The target is an HTH cro/C1-type domain-containing protein from Gammaproteobacteria.

Target sequence: MEALTGGRLTLGETIQAIRQCDEIKQSDFAKKLGVSKSYLCDLEKNRKEVSLKKAVEFAKILEYSEEFFVQLALEDMFERQGLHFELKVSKAA

Starting nanobody, numbered sequentially rather than by an antibody scheme: QVQLVESGGGLVQAGGSLRLSCAASGFTFSVWRMEWYRQAPGKEREGIAFLFPNGHGTRYADSVKGRFTISRDNAKNTVYLQMNSLKPEDTAVYYCNVITVTRGGPRDSYWGQGTQVTVSA

The two are predicted to dock like this:
């Protein structure tokens, strides 16, 4: 009996929602992030795994919490392995 | 202010149907995944139906697959859960949920107050 694992957003869903809330074209948003349009399309559809360094870079560019983007990227990595964990990320003091 | 308000619960006989609604406000409704959960007495809250943004996908728990259908009406900012072929084990409080991200802040999780569904034998 399998219940759905919820309570998390993927990094791709988050990036797509941010772009759509601000009504920015995918091509313009890709330029803002320093990636190709095709990379952004794959990212938003969760077809591309994002490195932790890239997640930090995206957070800085978008003025979102680096801890939050890293948390999403890590949770996405866990999910790709079939692991269902809720992670909390803090910057080292 | 983000609000989610569930309605449509009630008492129904086994084999019957109910349609639940979740009215949403205070956020950009169409861009976030909407989720239905339920919690039976003495059990943990479980996710049962997820609706991804842009109308491009749903996921269902095995226990409800083929009987329940999640949908949304973006014009009304409302998510629905159509429940068919109800069984006594579907008795629970049903909640809708959204996780959104505000500018410059951490993600937030928002829950409705829940609506009771009781399925009698």
């Amino acid at each position: 009996m399998e219940a759905l694992t919820g309570g998390r957003l993927t990094l791709g869903e988050t990036i797509q929602a941010i772009r759509q809330c601000d009504e920015i074209k995918q091509s313009d948003f890709a330029k803002k992030l320093g990636v190709s349009k095709s990379y952004l399309c794959d990212l938003e559809k969760n077809r591309k795994e994002v490195s932790l360094k890239k997640a930090v870079e995206f957070a800085k560019i978008l003025e979102y919490s680096e801890e939050f983007f890293v948390q999403l990227a890590l949770e996405d990595m866990f999910e790709r392995q079939g692991l269902h964990f809720e992670l909390k990320v803090s910057k080292a003091a | 202010q983000v609000q989610l308000v569930e309605s449509g619960g009630g008492l129904v006989q086994a084999g019957g149907s109910l349609r639940l609604s979740c009215a949403a406000s205070g956020f950009t409704f169409s861009v976030w995944r909407m989720e239905w959960y339920r919690q039976a007495p003495g059990k943990e809250r479980e996710g049962i139906a997820f609706l991804f943004p842009n109308g491009h996908g749903t996921r269902y728990a095995d226990s409800v697959k083929g009987r329940f259908t999640i949908s949304r009406d973006n014009a009304k900012n409302t998510v629905y859960l159509q429940m068919n072929s109800l069984k006594p084990e579907d008795t629970a409080v049903y909640y809708c949920n959204v996780i959104t991200v505000t500018r410059g802040g951490p993600r937030d999780s928002y829950w409705g107050q829940g609506t009771q569904v009781t399925v009698s034998a």

Every structure and binding outcome described here was computed, and none was measured in an experiment.

The first variant changed the nanobody's valine 31 to asparagine in CDR1 and alanine 49 to phenylalanine in the framework. Predicted binding was reduced relative to the starting design, which remained the parent, the best design so far on which edits were made. Neither molecule could be placed reliably on the target, so contacts could not explain the difference.

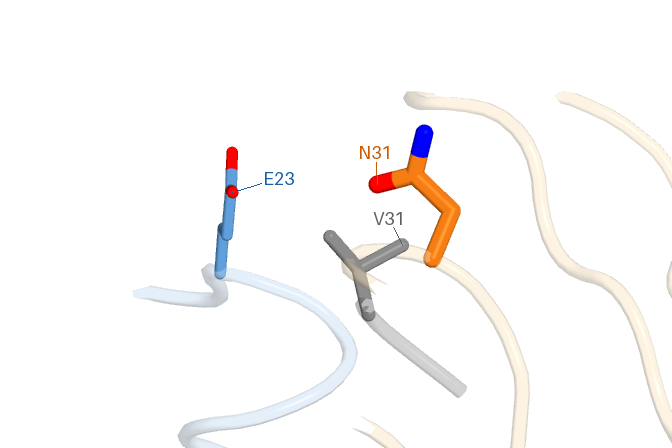
Valine 31 to asparagine is shown with the parent laid onto the variant's pose, the old side chain in gray, the new one in orange and target Glu23 in blue. Throughout, dashed lines are the polar contacts of just the one model drawn; a bond that most other predictions lack is treated as absent in the text.

The next variant combined valine 31 to phenylalanine, framework isoleucine 48 to valine, and two CDR3 edits, threonine 102 to tryptophan and glycine 104 to lysine. It was predicted to bind worse and was dropped. Three loop positions had gained bulk, but without a trustworthy pose the cause remained unknown.

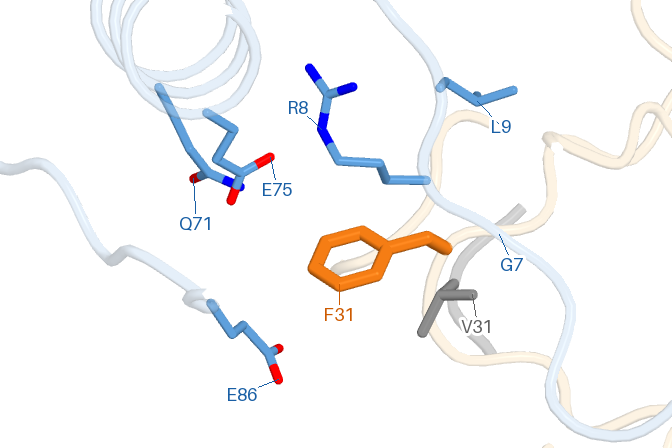
Valine 31 to phenylalanine is shown with target Gly7, Arg8, Leu9 and Gln71, the parent laid onto the variant's pose.

In CDR2, changing phenylalanine 50 to tyrosine and phenylalanine 52 to tyrosine left predicted binding essentially unchanged. Each edit kept the aromatic ring and added a hydroxyl capable of hydrogen bonding. The binder's placement stayed uncertain, and the parent was retained.

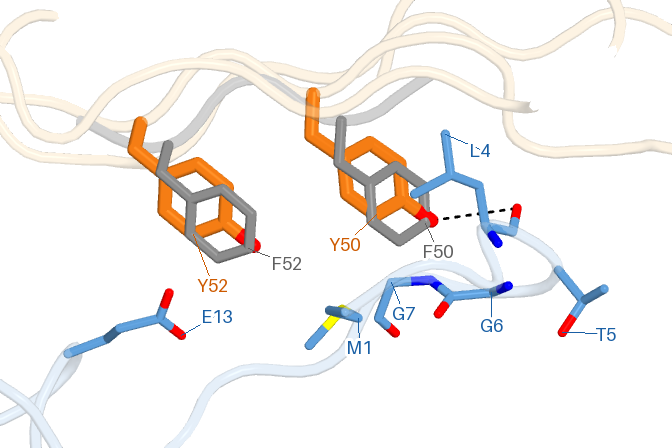
The phenylalanine to tyrosine edits at 50 and 52 are shown with target Leu4, Thr5, Gly6 and Glu13.

Another variant spanned all three loops: phenylalanine 29 to serine, phenylalanine 50 to isoleucine, threonine 100 to serine and aspartate 108 to threonine. Predicted binding was reduced, and the edits were discarded. Two aromatic rings and a negative charge were gone, though there was no dependable model of the complex to show which loss mattered.

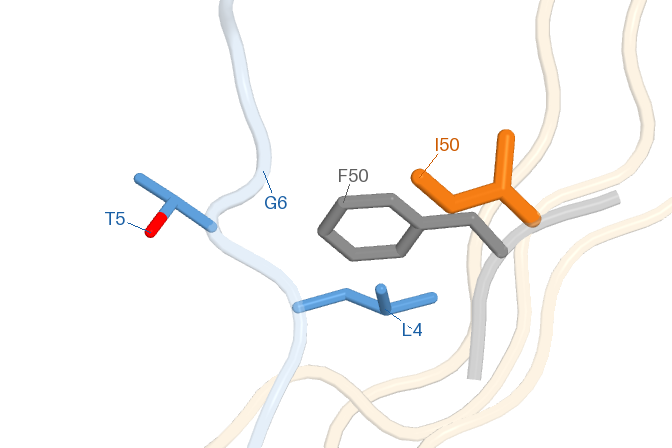
Phenylalanine 50 to isoleucine is shown with target Leu4, Thr5 and Gly6.

Glycine 105 to lysine and arginine 107 to proline, both in CDR3, improved predicted binding, and this variant became the parent. For the first time the binder settled into a credible pose. Its Pro107 rested against Phe68 on a target helix, while its Lys105 made no lasting contact. Proline restricts the backbone and offers a nonpolar ring that suits an aromatic neighbor, so it may have both shaped the loop and supplied packing. Because the edits came together, neither could be credited alone.

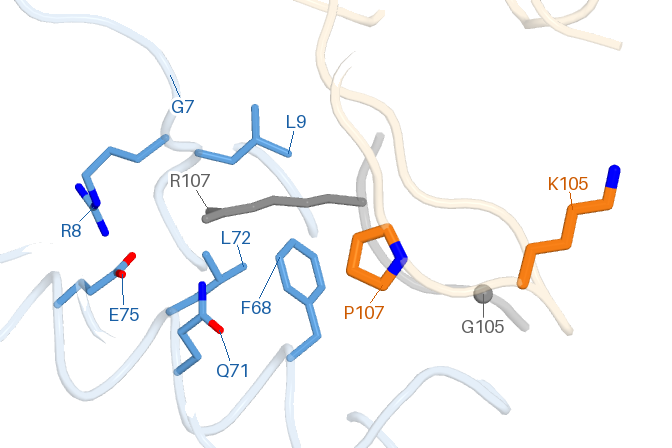
Arginine 107 to proline and glycine 105 to lysine are shown with target Leu9, Phe68, Gln71 and Leu72.

The new parent received phenylalanine 50 to glycine and three CDR3 edits: valine 101 to leucine, threonine 102 to arginine and arginine 103 to lysine. Predicted binding was about the same, so the parent stayed. The binder's Phe50 had covered target Leu4, Thr5 and Gly6, whereas glycine only grazed Leu4. Leucine at 101 kept valine's contacts with target Tyr64 and Phe68 and also reached Ile18, while position 102 remained marginal.

Lysine at 103 lay against target Glu63 and Tyr64, giving up arginine's salt bridge to Asp22 and hydrogen bond to the Leu62 backbone. Elsewhere, binder Glu35 gained a hydrogen bond to target Thr5, and binder Gly47 lost its backbone hydrogen bond to target Leu4. The gains and losses may have cancelled.

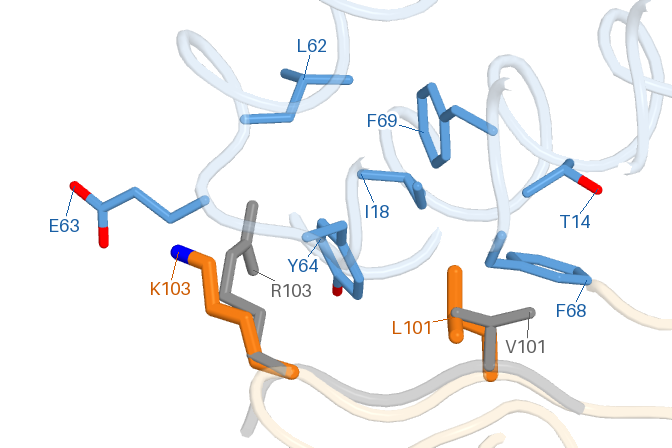
Arginine 103 to lysine and valine 101 to leucine are shown with target Ile18, Glu63, Tyr64 and Phe68.

A variant carrying phenylalanine 50 to leucine, threonine 102 to leucine, arginine 103 to isoleucine and proline 107 to tyrosine was predicted to bind far worse. It had no reliable pose and was set aside. Isoleucine cannot reproduce arginine's polar bonds to target Asp22 and Leu62, and tyrosine lacks the backbone constraint of the proline that had met target Phe68. Either could have contributed, but four simultaneous edits left the cause open.

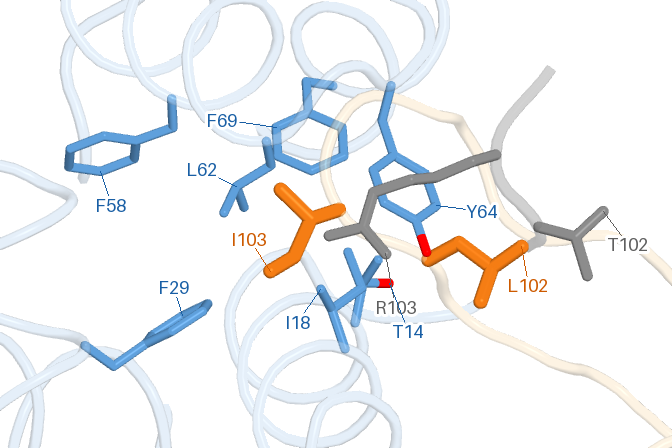
Arginine 103 to isoleucine and threonine 102 to leucine are laid onto the parent's pose, with target Ile18, Leu62 and Tyr64.

With framework glycine 47 to leucine and threonine 102 to proline, predicted binding held roughly steady, and neither edit was kept. Position 47 traded its backbone hydrogen bond with target Leu4 for packing against Leu4 and Thr5. Binder Phe50 lost touch with target Thr5 and Gly6, while binder Glu35 gained a hydrogen bond to the backbone of target Gly7, suggesting an even exchange. Proline at 102, like threonine, only brushed target Tyr64.

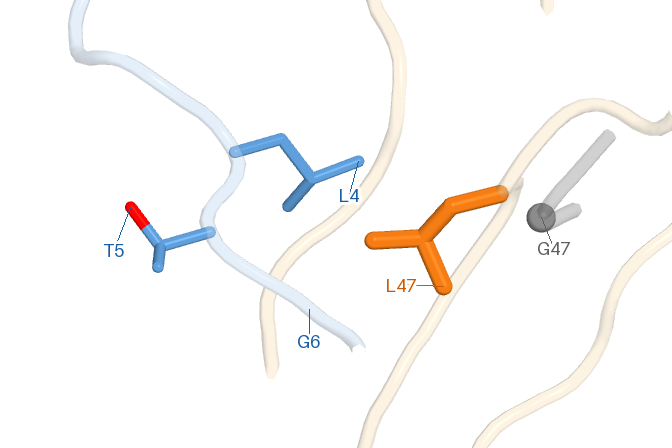
Glycine 47 to leucine is shown with target Leu4, Thr5 and Gly6.

Valine 31 to tyrosine was then paired with alanine 49 to tryptophan. Predicted binding was greatly reduced, and the parent stood. Its Val31 had fitted against Ala17 and Gln20 on a target helix, and its Ala49 had lightly touched target Leu4. The variant could not be positioned with confidence. The large rings may have crowded the interface or disturbed the nanobody's own packing.

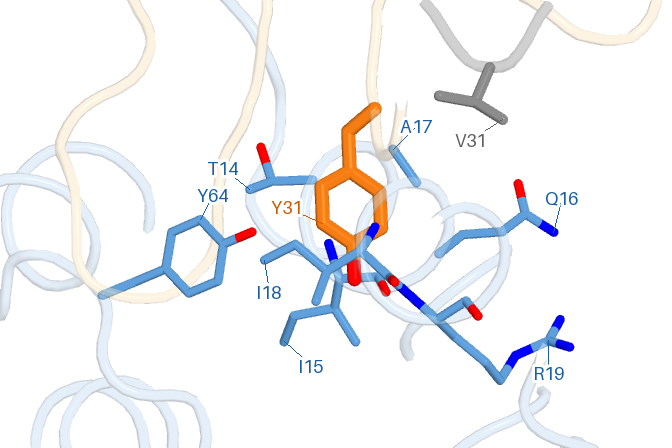
Valine 31 to tyrosine is laid onto the parent's pose, with target Thr14, Gln16, Ala17 and Ile18.

Arginine 103 to lysine, made alone, left predicted binding about level, so arginine stayed in the parent. Lysine gave up the bonds to target Asp22 and Leu62 but formed a salt bridge with target Glu63 and still lay against Tyr64. Both side chains carry a positive charge on a long nonpolar stem, which probably let either pair with a nearby acid while covering the tyrosine.

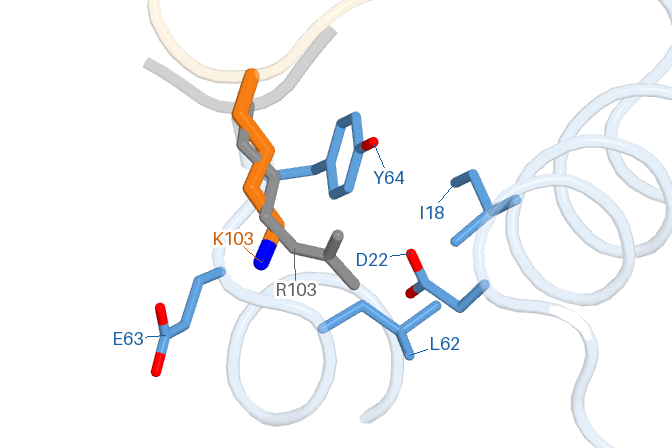
Arginine 103 to lysine is shown with target Asp22, Leu62, Glu63 and Tyr64.

Changing arginine 103 to serine gave a variant that was predicted to bind worse and was not kept. Its pose became uncertain. Serine is uncharged and probably too short to cover target Tyr64. Read alongside the lysine result, this suggested that the position needed length, positive charge or both.

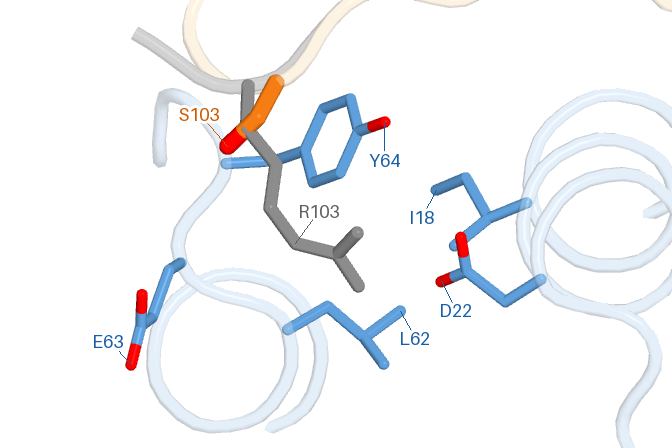
Arginine 103 to serine is shown with target Asp22, Glu63 and Tyr64.

Serine 30 to arginine in CDR1 was combined with phenylalanine 50 to serine, valine 101 to leucine and arginine 103 to lysine. Predicted binding was improved, and all four edits were carried forward. The pose shifted. Where serine at 30 had lacked a steady partner, arginine reached out to form a salt bridge with target Glu23 and a hydrogen bond to the backbone of target Gln20. Binder Leu101 added target Ile18 to its contacts, and binder Lys103 paired with target Glu63.

Contact with target Leu4 loosened: binder Ser50 only skimmed it, and binder Gly47 and Arg59 lost their hold on it. The edits at 101 and 103 had already appeared together in a neutral variant, making Arg30 a plausible source of the gain, although it was never tested alone.

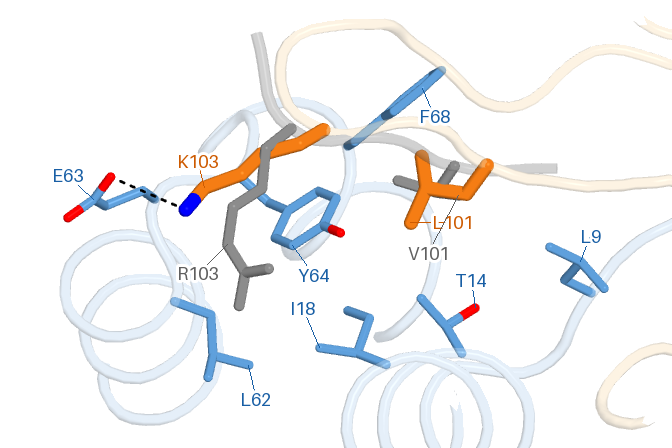
Arginine 103 to lysine and valine 101 to leucine are shown with target Thr14, Ile18, Glu63, Tyr64 and Phe68.

Threonine 102 to alanine together with proline 107 to arginine sharply reduced predicted binding. The pose was no longer well defined, and both edits were dropped. The parent's Thr102 had no persistent contact, whereas its Pro107 sat against target Phe68, so replacing the rigid ring with a flexible, charged chain was the likelier cause.

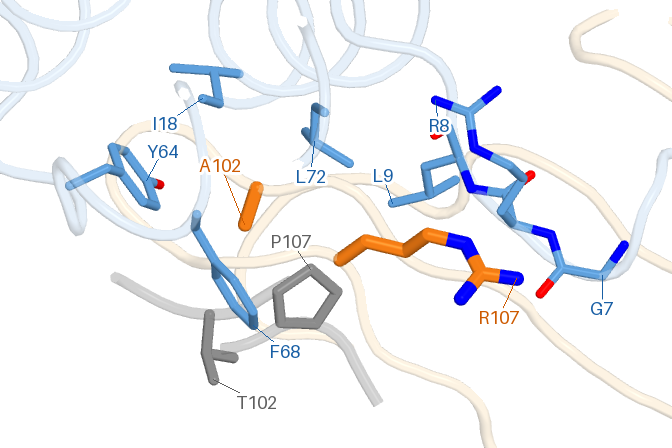
Proline 107 to arginine and threonine 102 to alanine are laid onto the parent's pose, with target Tyr64, Phe68 and Leu72.

The variant with threonine 100 to isoleucine in CDR3 was predicted to bind better and became the parent. Threonine had made no consistent contact, and isoleucine only grazed target Leu9. More changed elsewhere: binder Trp32 now packed against target Thr14, and framework Arg45 met target Met1 and formed a backbone hydrogen bond with target Glu2. Isoleucine keeps threonine's branched shape while replacing the hydroxyl with hydrocarbon, so it may have helped indirectly by adjusting how the loop sat.

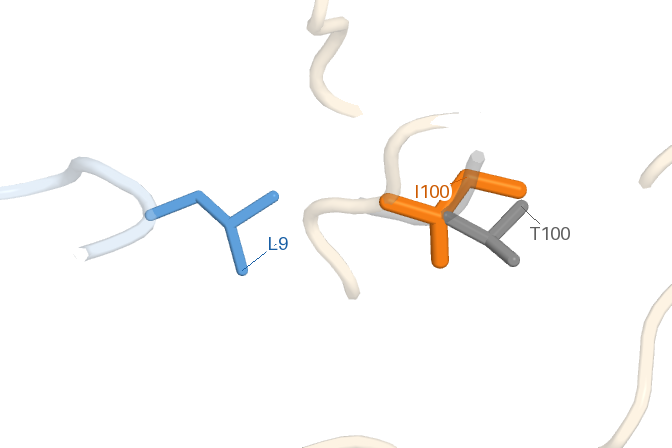
Threonine 100 to isoleucine is shown with target Leu9.

Next came isoleucine 99 to valine and proline 107 to leucine, both in CDR3. Predicted binding fell steeply, and the parent was kept. The binder's Ile99 had spanned target Gly7, Arg8 and Leu9, but the shorter valine reached only Leu9. Leucine at 107 also lay against that residue, abandoning proline's contacts with target Phe68 and Leu72. New contacts elsewhere, including a hydrogen bond from binder Tyr37 to the backbone of target Gly6, apparently could not offset the thinner packing.

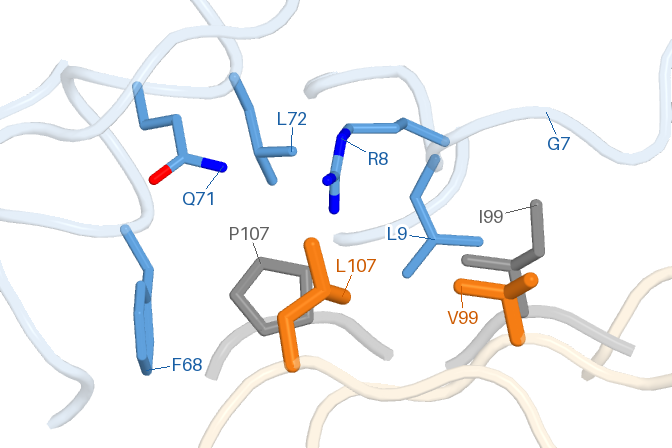
Proline 107 to leucine and isoleucine 99 to valine are shown with target Gly7, Arg8, Leu9, Phe68 and Leu72.

Proline 53 to serine in CDR2 greatly reduced predicted binding and was rejected. Both residues made only glancing contact with target Gln16, so the local contacts did not explain the result. Farther away, binder Trp32 lost its packing on target Thr14, and binder Arg33 and Glu35 lost theirs on target Thr5, although other contacts formed. Proline may have held CDR2 in a shape that supported the neighboring loop.

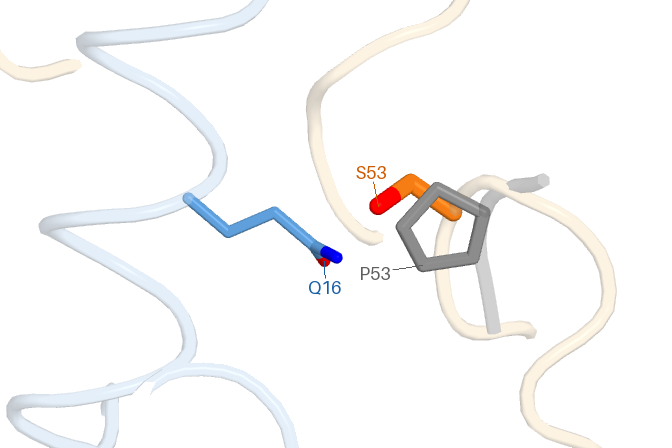
Proline 53 to serine is shown with target Gln16.

After proline 107 to alanine, the binder was predicted to bind worse, and proline stayed. Alanine still touched target Phe68 but no longer reached Leu72. Binder Trp32 and Leu101 both lost contact with target Thr14, and Leu101 also lost target Phe69, suggesting that the proline helped position more than its own side chain.

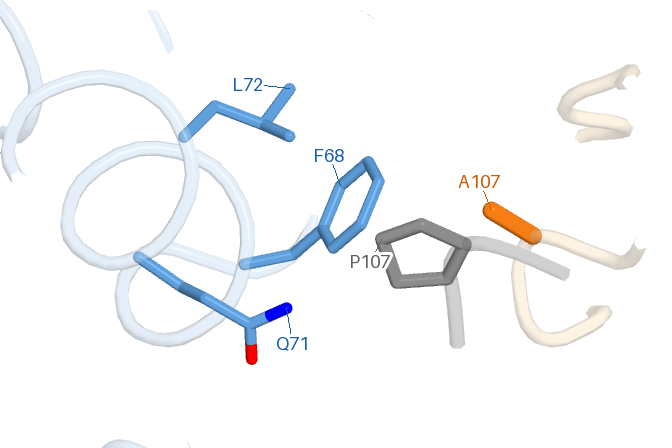
Proline 107 to alanine is shown with target Phe68, Gln71 and Leu72.

Changing proline 107 to glutamine reduced predicted binding by a large margin, leaving the parent in place. Glutamine likewise kept target Phe68 and lost Leu72, and packing contacts with target Thr14, Thr5 and Met1 disappeared. A flexible polar chain probably suited this nonpolar patch poorly. As with leucine and alanine here, binder Lys103 gained a salt bridge to target Glu63 that the parent lacked, so an extra ion pair was no guarantee of a better prediction.

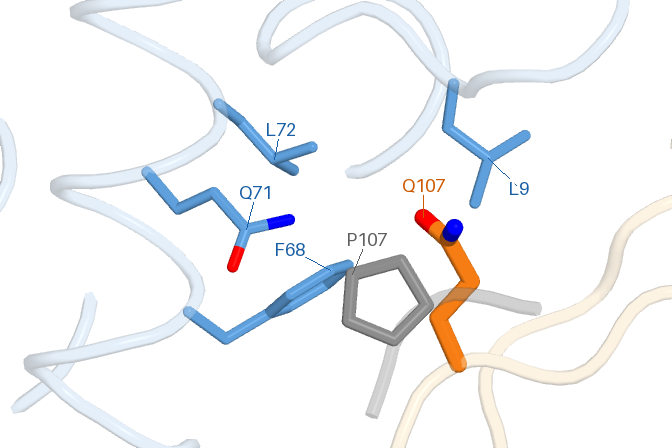
Proline 107 to glutamine is shown with target Leu9, Phe68, Gln71 and Leu72.

The best design overall was the variant that introduced Ile100, which also carried Arg30, Ser50, Leu101, Lys103, Lys105 and Pro107. It was predicted to bind far better than the starting nanobody, with a confidently modelled interface.

Final sequence: QVQLVESGGGLVQAGGSLRLSCAASGFTFRVWRMEWYRQAPGKEREGIASLFPNGHGTRYADSVKGRFTISRDNAKNTVYLQMNSLKPEDTAVYYCNVIILTKGKPPDSYWGQGTQVTVSA

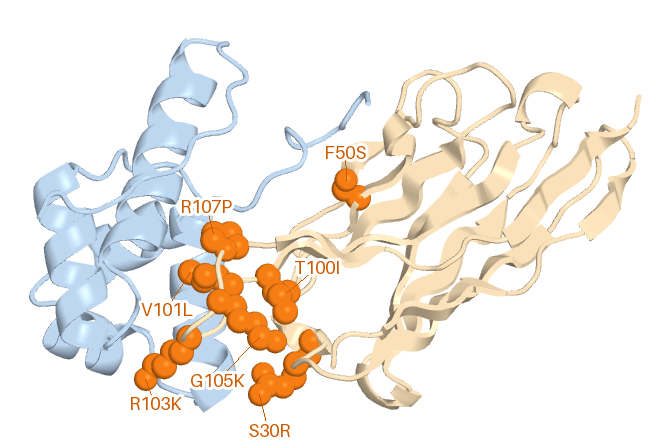
The whole final complex is shown with the target in pale blue, the binder in pale orange and the side chains that differ from the start as orange spheres.

Against this target, the predictions favor nonpolar CDR3 side chains on a constrained loop. Binder Pro107 meets target Phe68 and Leu72, binder Leu101 covers target Thr14, Tyr64, Phe68 and Phe69, and binder Ile99 lies along target Gly7 to Leu9. Isoleucine is preferred to threonine at 100 despite little direct contact. Near the target's acids, long positive side chains appear suitable: lysine or arginine at 103 beside target Glu63 and Tyr64, and probably arginine at 30 for target Glu23.

The modelled interface also rests on residues present from the start. Binder Val31 and Trp32 supply nonpolar packing around target Ala17, and binder Arg33 and Glu35 hydrogen bond to target Thr5, with Arg33 also pairing with target Glu13. The framework holds the target's first three residues through Tyr37, Trp111 and the stretch from Glu44 to Gly47.

The predictions argue against replacing the binder's prolines at 53 and 107 or shortening position 103 to serine. Aromatic bulk at 31 and 49 and a smaller residue at 99 also look unfavorable, though these were tried only alongside other edits. Positions 50 and 102 appear more tolerant of change.